# An antibody Fv against a BrnT family toxin

The target was a BrnT family toxin from the Terrabacteria group. Its site centered on β-strands bearing aromatic side chains, bordered by loops, helical segments and the N-terminus. The structures and outcomes described here are model predictions, and none was tested at the bench.

Target sequence: MRYNFDWDPAKEKRNIRKHKLAFRQAATIFRDPDQISVYDEDHSENEDRWITIGIDRGGILRVVVHTFEQVDDNVCEIRIISARKATDSESNQYREKII

Starting Fv: VH: EVKLVESGPELKKPGETVKISCKASGFTSTDFTNNWVKQAPGKGLKWMGWIKIATGEPTYADDFKGRFAFSLETSASTAYLQINNLKNEDTATYFCARYLTVVRSFIYWGQGTTLTVSS VL: DIVMTQAPATLSVTPGDRVSLSCRASQSVSGMLYWYQQKSHESPRLLLKYGKKLESGIPSRFSGSGSGSDFTLTINSVEPEDVGMYYCQNLYYLPYTFGGGTKLEIK

Predicted complex (target, then binder):
């Protein structure tokens, strides 16, 4: 499976300013075999939005809001919308693997 | 083309052991889970649990803790379901299914393995 | 464990009918609800994911609606090849339980 990541550069600049986190670094959470994704039912009117929690390459637990689209059997596209550090509550959910 | 091919039909007696295989081809990633699903004759689908391809870590539904074991042969892209101390109620079709863990999508199904346990 | 309840158990319909199949979860599954078709002696076929998203290659007469704990599969105009069992599945909470199924048959 190949993941093609994309994002709005303006949103990335705002995210770096607000959360000190580039989307390129946030994208590395998708290599975490223990990542957890939840469908964002409330914000998925015109596109499927997801919230994924996972450990990035630097070892920090992140929460990433993104889209997902399968473009063929072996290729998917992920557009990152926002990314931040996980809260203590989210860290507990990740550690306990509740979902 | 992504494909899951299960091993052939099994005829067993109570007390014996069976090992059902699920061979994956066309998968280019370890970000999948291999799920097992039981369907007794004339009955619905029952989720048995999964094994994470990347880690080999199994998770079992409560009814399948004990006599059931999931395993992987990573070099052969093959997942296994082993059932020990077979009982008559183990008579069923067993499906393997894989989905991508990141958003629980790309659900692919094997053709099913029929197991008959009778004296 | 989440209990998935499907209704009705059997639907007998005439080709061209619009039909709706119900799936209710004992607690919210946050849209992580999948619909399958299973024809006799076949493996399940994914129809819809996330309660509403049509899988590639599935005819547009199939659609899904609902949220939280209450979901509906609709077949806008039933065709003879739609005969079979229909299952819903929770993919939000472990264990990933299936509903008991709805049998669709032609009168």
């Amino acid at each position: 499976m190949r993941y093609n990541f994309d994002w709005d550069p303006a949103k990335e600049k705002r995210n770096i300013r607000k959360h000190k986190l580039a989307f390129r670094q946030a994208a590395t959470i998708f290599r975490d075999p223990d990542q957890i994704s939840v469908y964002d039912e409330d914000h998925s009117e015109n596109e499927d939005r997801w919230i994924t929690i996972g450990i990035d390459r630097g070892g920090i637990l992140r929460v990433v809001v993104h889209t997902f689209e399968q473009v063929d059997d072996n290729v998917c596209e992920i557009r990152i919308i926002s990314a931040r550090k996980a809260t203590d509550s989210e860290s507990n959910q990740y550690r306990e693997k509740i979902i | 083309e992504v494909k899951l091919v299960e091993s052939g039909p099994e005829l067993k007696k109570p007390g014996e052991t069976v090992k059902i295989s699920c061979k994956a081809s066309g998968f280019t990633s370890t970000d999948f889970t291999n799920n097992w699903v039981k369907q007794a004759p004339g009955k619905g689908l029952k989720w048995m649990g999964w094994i994470k391809i990347a880690t080999g870590e199994p998770t079992y539904a409560d009814d399948f803790k004990g006599r059931f074991a999931f395993s992987l042969e990573t070099s052969a892209s093959t997942a296994y379901l082993q059932i020990n101390n077979l009982k008559n109620e183990d008579t069923a079709t067993y499906f393997c299914a894989r989905y991508l863990t990141v958003v629980r999508s790309f659900i692919y199904w094997g053709q099913g393995t029929t197991l008959t346990v009778s004296s | 464990d989440i209990v998935m309840t499907q209704a009705p158990a059997t639907l007998s319909v005439t080709p061209g009918d619009r039909v709706s199949l119900s799936c209710r979860a004992s607690q919210s599954v946050s849209g992580m609800l999948y619909w399958y078709q299973q024809k006799s002696h076949e493996s399940p076929r994914l129809l819809l994911k996330y309660g509403k998203k049509l899988e590639s290659g599935i005819p547009s007469r199939f659609s899904g609606s609902g949220s939280g704990s209450d979901f509906t599969l609709t077949i806008n105009s039933v065709e003879p090849e739609d005969v079979g069992m229909y299952y819903c599945q929770n993919l939000y909470y472990l264990p990933y339980t299936f509903g008991g199924g709805t049998k669709l048959e032609i009168k």

Numbering is sequential along each chain. Antibody residues are marked VH or VL, and unmarked residues belong to the target.

In the starting complex, CDR-H3 lay against Tyr3, Phe30, Trp50 and Phe68. CDR-H1 met the N-terminus, CDR-H2 reached Pro33 and Asp34, and the VL loops covered Val38 and Tyr39. This Fv served as the first lead.

## 1. CDR-L1 and CDR-L3

VL Ser30Leu/Tyr93His left predicted affinity essentially unchanged. VL Leu30, like the serine, only grazed Tyr39 and Glu41, while VL His93 reached Ile98 where the tyrosine had lacked a steady partner. New VL packing on Val38 and Tyr39 may have been offset by lost hydrogen bonds to Glu41 and Ser44. The starting Fv remained the current lead.

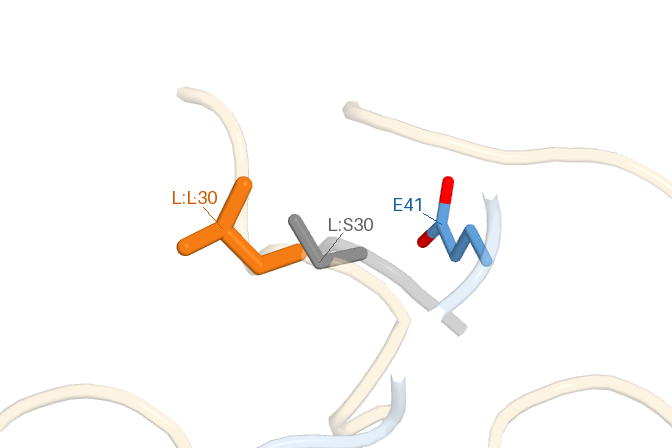
VL Ser30Leu beside Glu41, with the old side chain in gray, the new one in orange and target residues in blue. Only one of the repeated predictions is pictured each time, with dashes for its possible hydrogen bonds; the text follows the consensus of the predictions, so the two can differ.

## 2. CDR-H1, CDR-H3, CDR-L1 and CDR-L3

VH Thr28Asn/Thr101Asn with VL Ser30Leu/Tyr93His gave a predicted gain and became the current lead. VH Asn28 preserved the hydrogen bond to the Met1 backbone, and VH Asn101 brushed Pro33 and Gln35 instead of Ser37. VL His93 again met Ile98, but VL Leu30 now packed against Val38 and formed a main-chain hydrogen bond with Tyr39.

Since the VL pair alone had been neutral, one or both VH mutations apparently made the difference, perhaps by changing how the Fv sat on the strand.

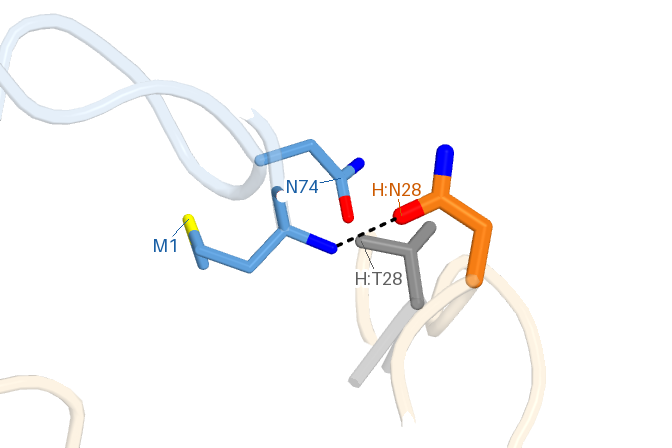
VH Thr28Asn with Met1 and Asn74.

## 3. CDR-H1 and CDR-H3

VH Asp31Val/Val103Lys scored far below the current lead, and no reliable bound structure emerged. VH Asp31 had hydrogen-bonded to Tyr3 and formed a salt bridge with Arg31, neither of which a valine side chain can do. VH Val103 had rested against Ser37, Trp50 and Phe68, where a long, charged lysine would probably be hard to bury. Either mutation could have been responsible.

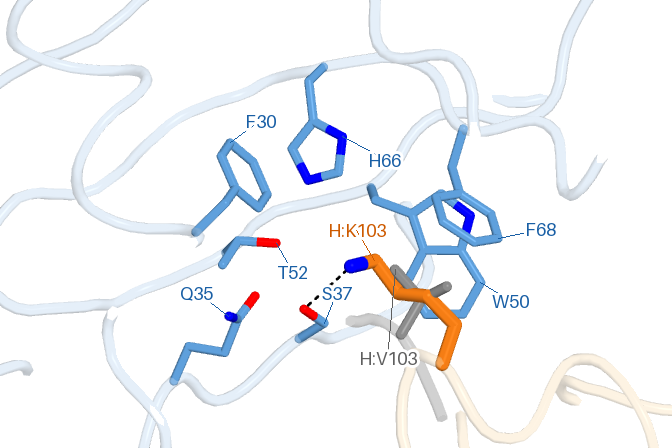
VH Val103Lys among target residues including Ser37, Trp50 and Phe68.

## 4. CDR-H3 and CDR-L3

With VH Tyr99Trp and VL Leu91Ile, computed binding went up, and both were carried forward. Neither position touched the target steadily before or after, so direct contacts did not explain the result. Elsewhere, VH Lys52 and VH Ala54 engaged Pro33, while VH Ser29 released Met1 and VL Leu30 lost its bond to Tyr39. Altered packing within the Fv may have repositioned the loops.

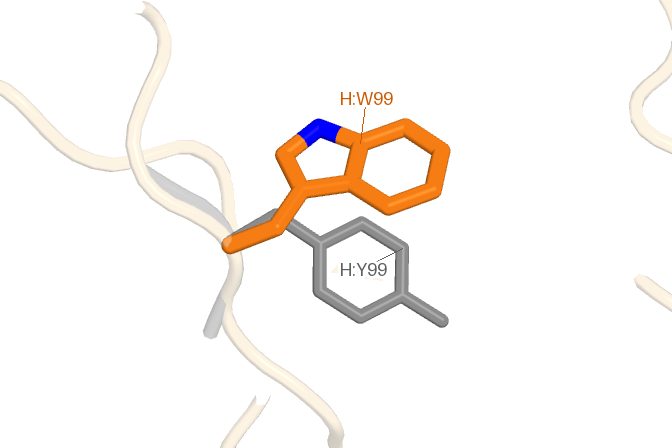
VH Tyr99Trp, with no target residue near enough to be drawn.

## 5. Two aliphatic residues in CDR-H3

VH Leu100Val/Val102Phe caused a large predicted loss. The shorter VH Val100 no longer reached Met1 or Phe68. VH Phe102 kept Phe30 and Phe68 and added Gln35, His66 and a main-chain hydrogen bond to Ser37, but gave up Tyr3. VH Val103 and VL Met32 also lost their packing on Ser37. The new contacts evidently did not compensate, and the current lead was retained.

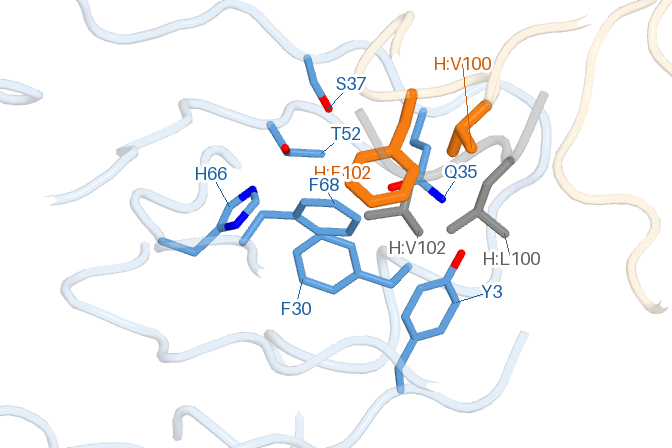
VH Leu100Val/Val102Phe near Tyr3, Phe30, His66 and Phe68.

## 6. CDR-H1 and CDR-H3

For VH Phe32Asp/Val102Leu, predicted affinity fell sharply. VH Phe32 had packed against Met1, a nonpolar contact that aspartate did not replace. VH Leu102 kept the valine's partners and added Gln35, yet VH Phe106 came away from Phe68. The loss could have reflected the missing ring, crowding by the larger leucine, or both.

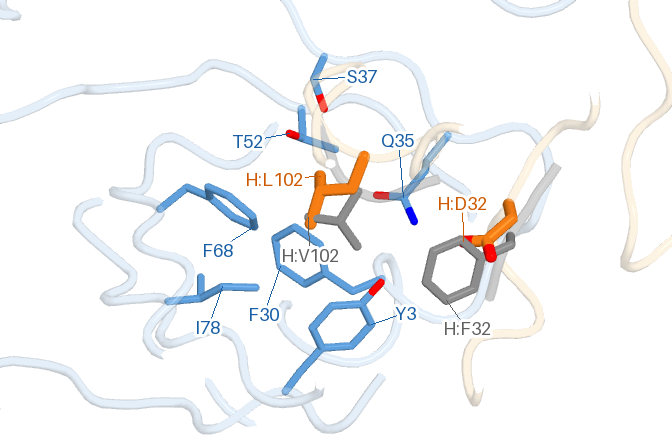
VH Phe32Asp/Val102Leu, shown with Tyr3, Phe30, Gln35 and Phe68.

## 7. CDR-H3 and CDR-L2

VH Ser105Met with VL Tyr50Asp was predicted to impair binding. VH Met105 lay against Phe68 as the serine had, finding no new partner. VL Tyr50 had spanned Tyr39 and Trp50, whereas the aspartate reached only Trp50. A small carboxylate was plausibly a poor match for these aromatic rings, although its effect was not isolated.

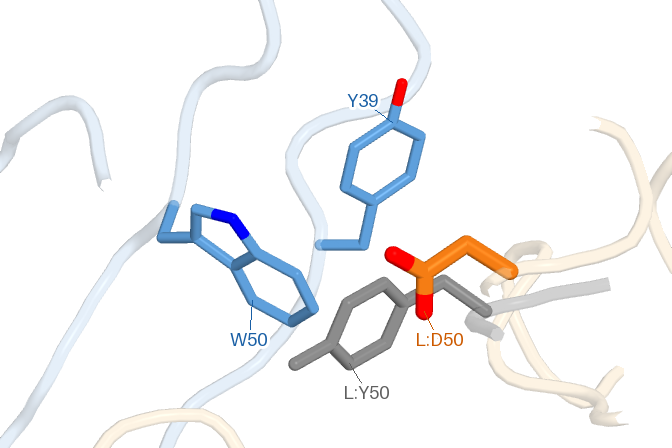
VL Tyr50Asp beside Tyr39 and Trp50.

## 8. CDR-H3 and CDR-L2

When VH Val103Pro was combined with VL Tyr50Phe, computed binding dropped steeply and the Fv could not be placed with confidence. Both original residues had packed against Trp50. The VL mutation removed only a hydroxyl, while proline removes a backbone NH and restricts the loop. Distortion of CDR-H3 was therefore a reasonable but unproven explanation.

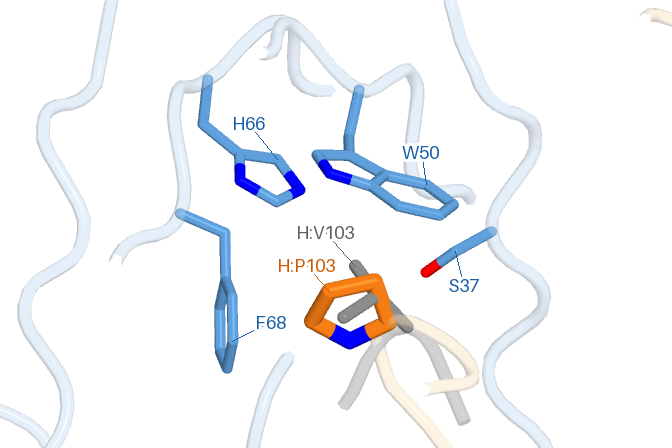
VH Val103Pro with Ser37, Trp50, His66 and Phe68.

## 9. CDR-H2 and CDR-H3

The VH Trp50Met/Val103Trp mutant scored well below the current lead, by a wide margin, and its binding mode was unresolved. VH Trp50 had made no steady target contact, though it may have supported the loops. At VH position 103, an indole was probably too bulky for the space beside Trp50 and Phe68, despite being hydrophobic.

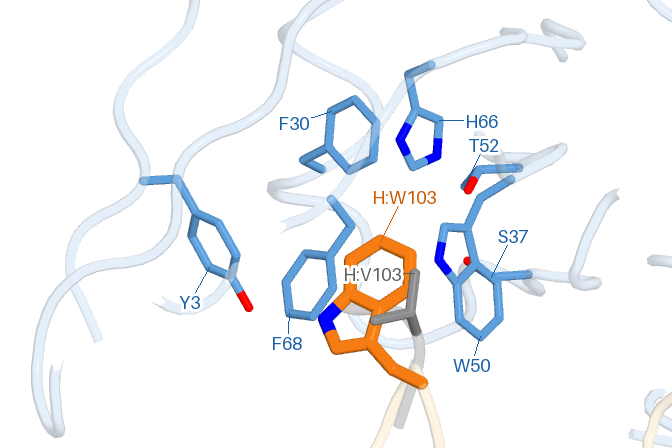
VH Val103Trp among target residues including Ser37, Trp50, His66 and Phe68.

## 10. CDR-H2 and CDR-L3

VH Ala54Val with VL Leu94Ser was predicted to improve binding and became the current lead. VH Val54 kept the alanine's contact with Pro33, offering more nonpolar surface to the ring. VL Ser94 lightly touched Lys97 and Ile99, where the leucine had made no lasting contact. The hydrogen bonds from VH Ser29 to Met1 and from VL Leu30 to Tyr39 both returned, suggesting a better overall fit.

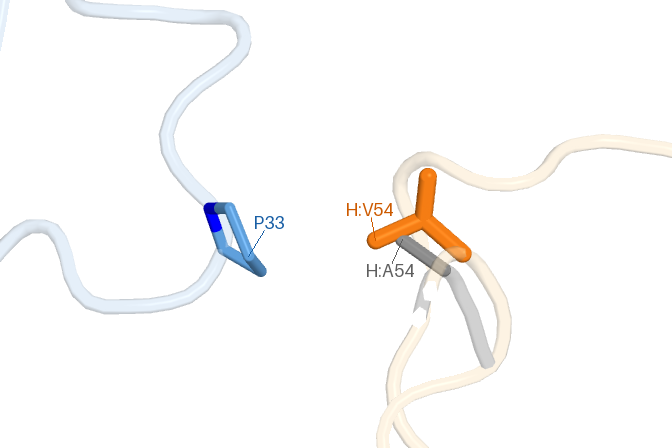
VH Ala54Val beside Pro33.

## 11. CDR-H3 and CDR-L3

Predicted affinity fell with VH Tyr108Leu and VL His93Glu. The faint contact of VH Tyr108 with Gln70 disappeared, and VH Phe106 left Cys76. VL His93 had by now settled against Lys97, but glutamate only skimmed that residue. Opposite charges did not produce a salt bridge here, perhaps because both side chains could be solvated instead.

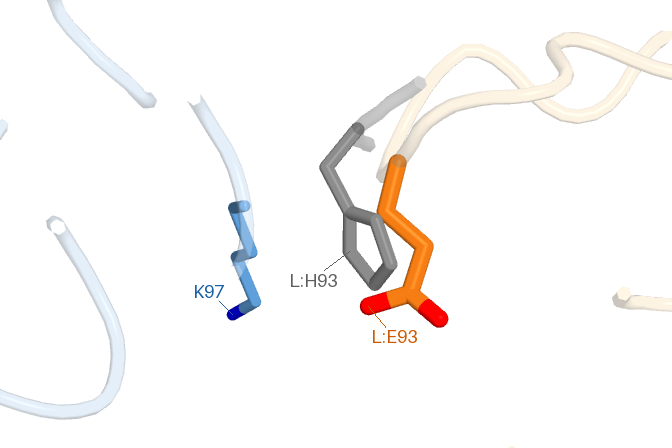
VL His93Glu beside Lys97.

## 12. CDR-H3 and CDR-L3

VH Val102Asn/Val103Ile/Phe106Asp with VL Tyr92Trp brought a severe predicted loss. VH Asn102 exchanged Tyr3, Phe30 and Phe68 for Gln35 alone, and VH Asp106 kept none of the phenylalanine's contacts with Met1, Phe68, Gln70 and Cys76. VH Ile103 retained Trp50 and Phe68 but not Ser37. VL Trp92 preserved packing on Ile36, Val38 and Lys97 without the tyrosine's hydrogen bond to Lys97. Presenting polar groups to the hydrophobic patch was the likeliest cause.

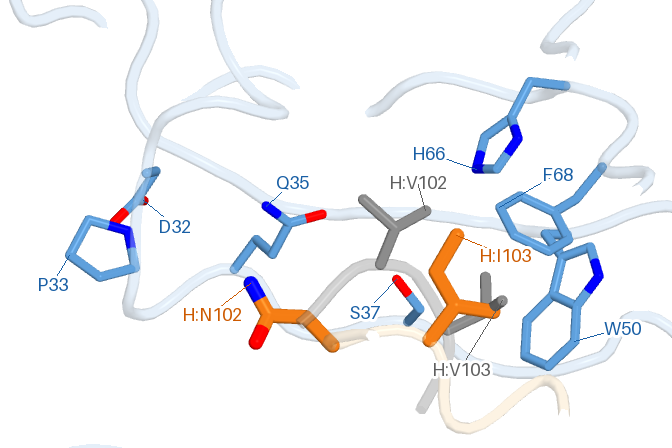
VH Val102Asn/Val103Ile near Gln35, Ser37, Trp50 and Phe68.

## 13. CDR-H3 and CDR-L1

With VH Asn101Phe/Arg104Asn/Phe106Leu and VL Met32His, computed binding went down greatly. VH Phe101 packed more firmly on Pro33 and Gln35, while VH Asn104 lost the arginine's light touch on Gln35. VL His32 traded methionine's packing on Ser37 and Tyr39 for hydrogen bonds to their backbones. VH Leu106 retained only Gln70, suggesting that a smaller aliphatic group could not replace the ring, though the other mutations may have contributed.

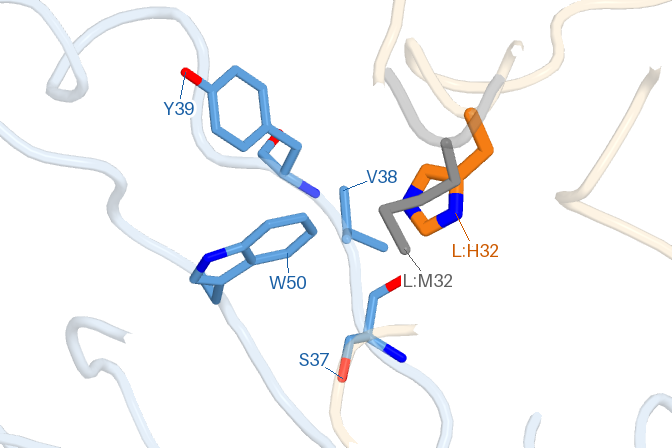
VL Met32His with Ser37, Val38, Tyr39 and Trp50.

## 14. Adjacent positions in CDR-H3

VH Ser105Glu/Phe106His scored far below the current lead. VH Glu105 stayed against Phe68, placing a charge beside a nonpolar ring. VH His106 just reached Gln70 and lost Met1, Phe68 and Cys76. Together with the aspartate and leucine mutants, this suggested that the position needed both size and hydrophobicity.

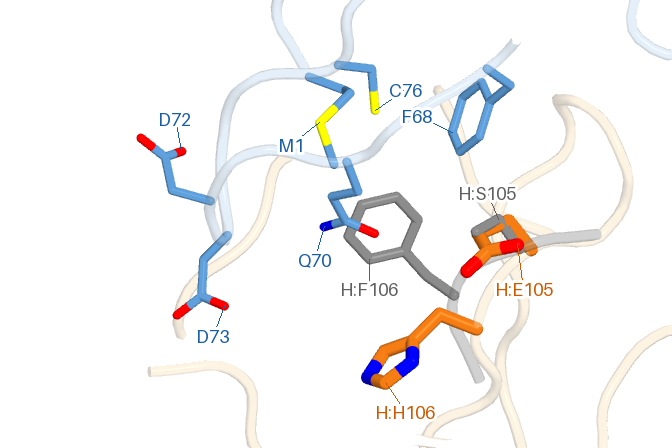
VH Ser105Glu/Phe106His near Met1, Phe68, Gln70 and Cys76.

## 15. CDR-H1, CDR-H2 and CDR-H3

VH Gly26Ala/Asp31Glu/Lys52Arg/Ser105Leu was predicted to impair binding severely. VH Ala26, like the glycine, only grazed Asn74. VH Glu31 and VH Arg52 preserved the salt bridges to Arg31 and Asp34, but the glutamate lost the hydrogen bond to Tyr3 and packing on Met1. The arginine bonded to the Pro33 backbone, while VH Val54 left that residue. VH Leu105 held Phe68 more loosely than serine had. Conserving charge was apparently insufficient when the side chains grew.

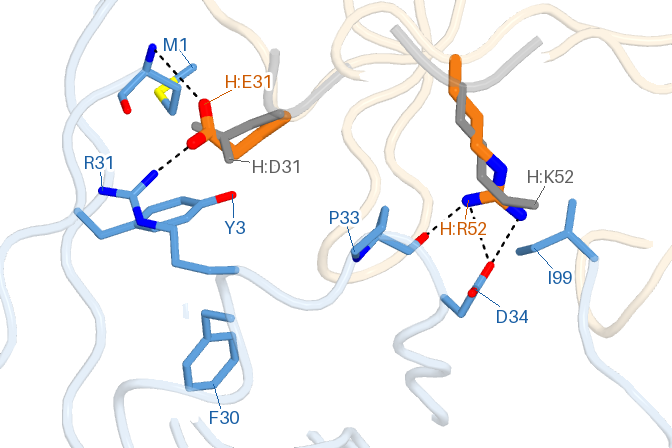
VH Asp31Glu/Lys52Arg with Tyr3, Arg31, Pro33 and Asp34.

## The final Fv and what the target favored

Mutant 10 was the best design, with a confidently modelled interface and a large predicted gain over the start. It carried VH Thr28Asn/Ala54Val/Tyr99Trp/Thr101Asn and VL Ser30Leu/Leu91Ile/Tyr93His/Leu94Ser.

Final Fv: VH: EVKLVESGPELKKPGETVKISCKASGFNSTDFTNNWVKQAPGKGLKWMGWIKIVTGEPTYADDFKGRFAFSLETSASTAYLQINNLKNEDTATYFCARWLNVVRSFIYWGQGTTLTVSS VL: DIVMTQAPATLSVTPGDRVSLSCRASQSVLGMLYWYQQKSHESPRLLLKYGKKLESGIPSRFSGSGSGSDFTLTINSVEPEDVGMYYCQNIYHSPYTFGGGTKLEIK

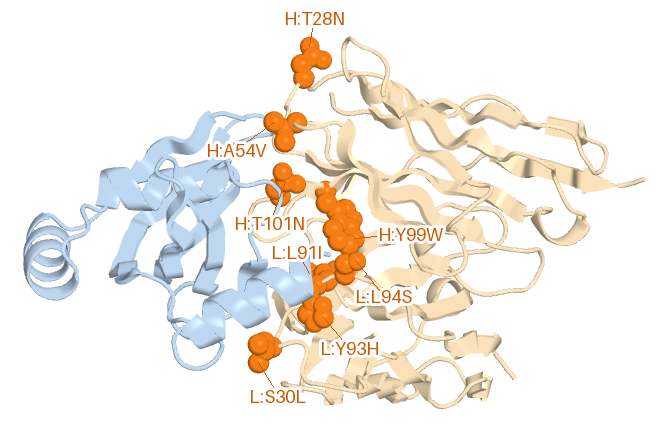
The final complex, with the target in pale blue, the Fv in pale orange and side chains that differ from the start as orange spheres.

Because mutations came in groups, preferences at single positions remained inferences. The predictions favored a hydrophobic CDR-H3 fitted around Phe68: leucine at VH 100, compact valines at VH 102 and 103, a small serine at VH 105 and phenylalanine at VH 106. Around this core, they favored VH Asp31 against Tyr3 and Arg31, VH Phe32 on Met1, VH Lys52 opposite Asp34 and a small nonpolar residue on Pro33. On the other flank, they favored nonpolar VL Leu30 and VL Met32 along Val38 and Tyr39, VL Tyr50 across Tyr39 and Trp50, and VL Tyr92 and VL His93 at Lys97.

The predicted gains came from mutations at the rim or away from direct contact. The models argued against adding charge, polarity or proline to the CDR-H3 core, enlarging its valines, or replacing the aromatic rings that packed on the target.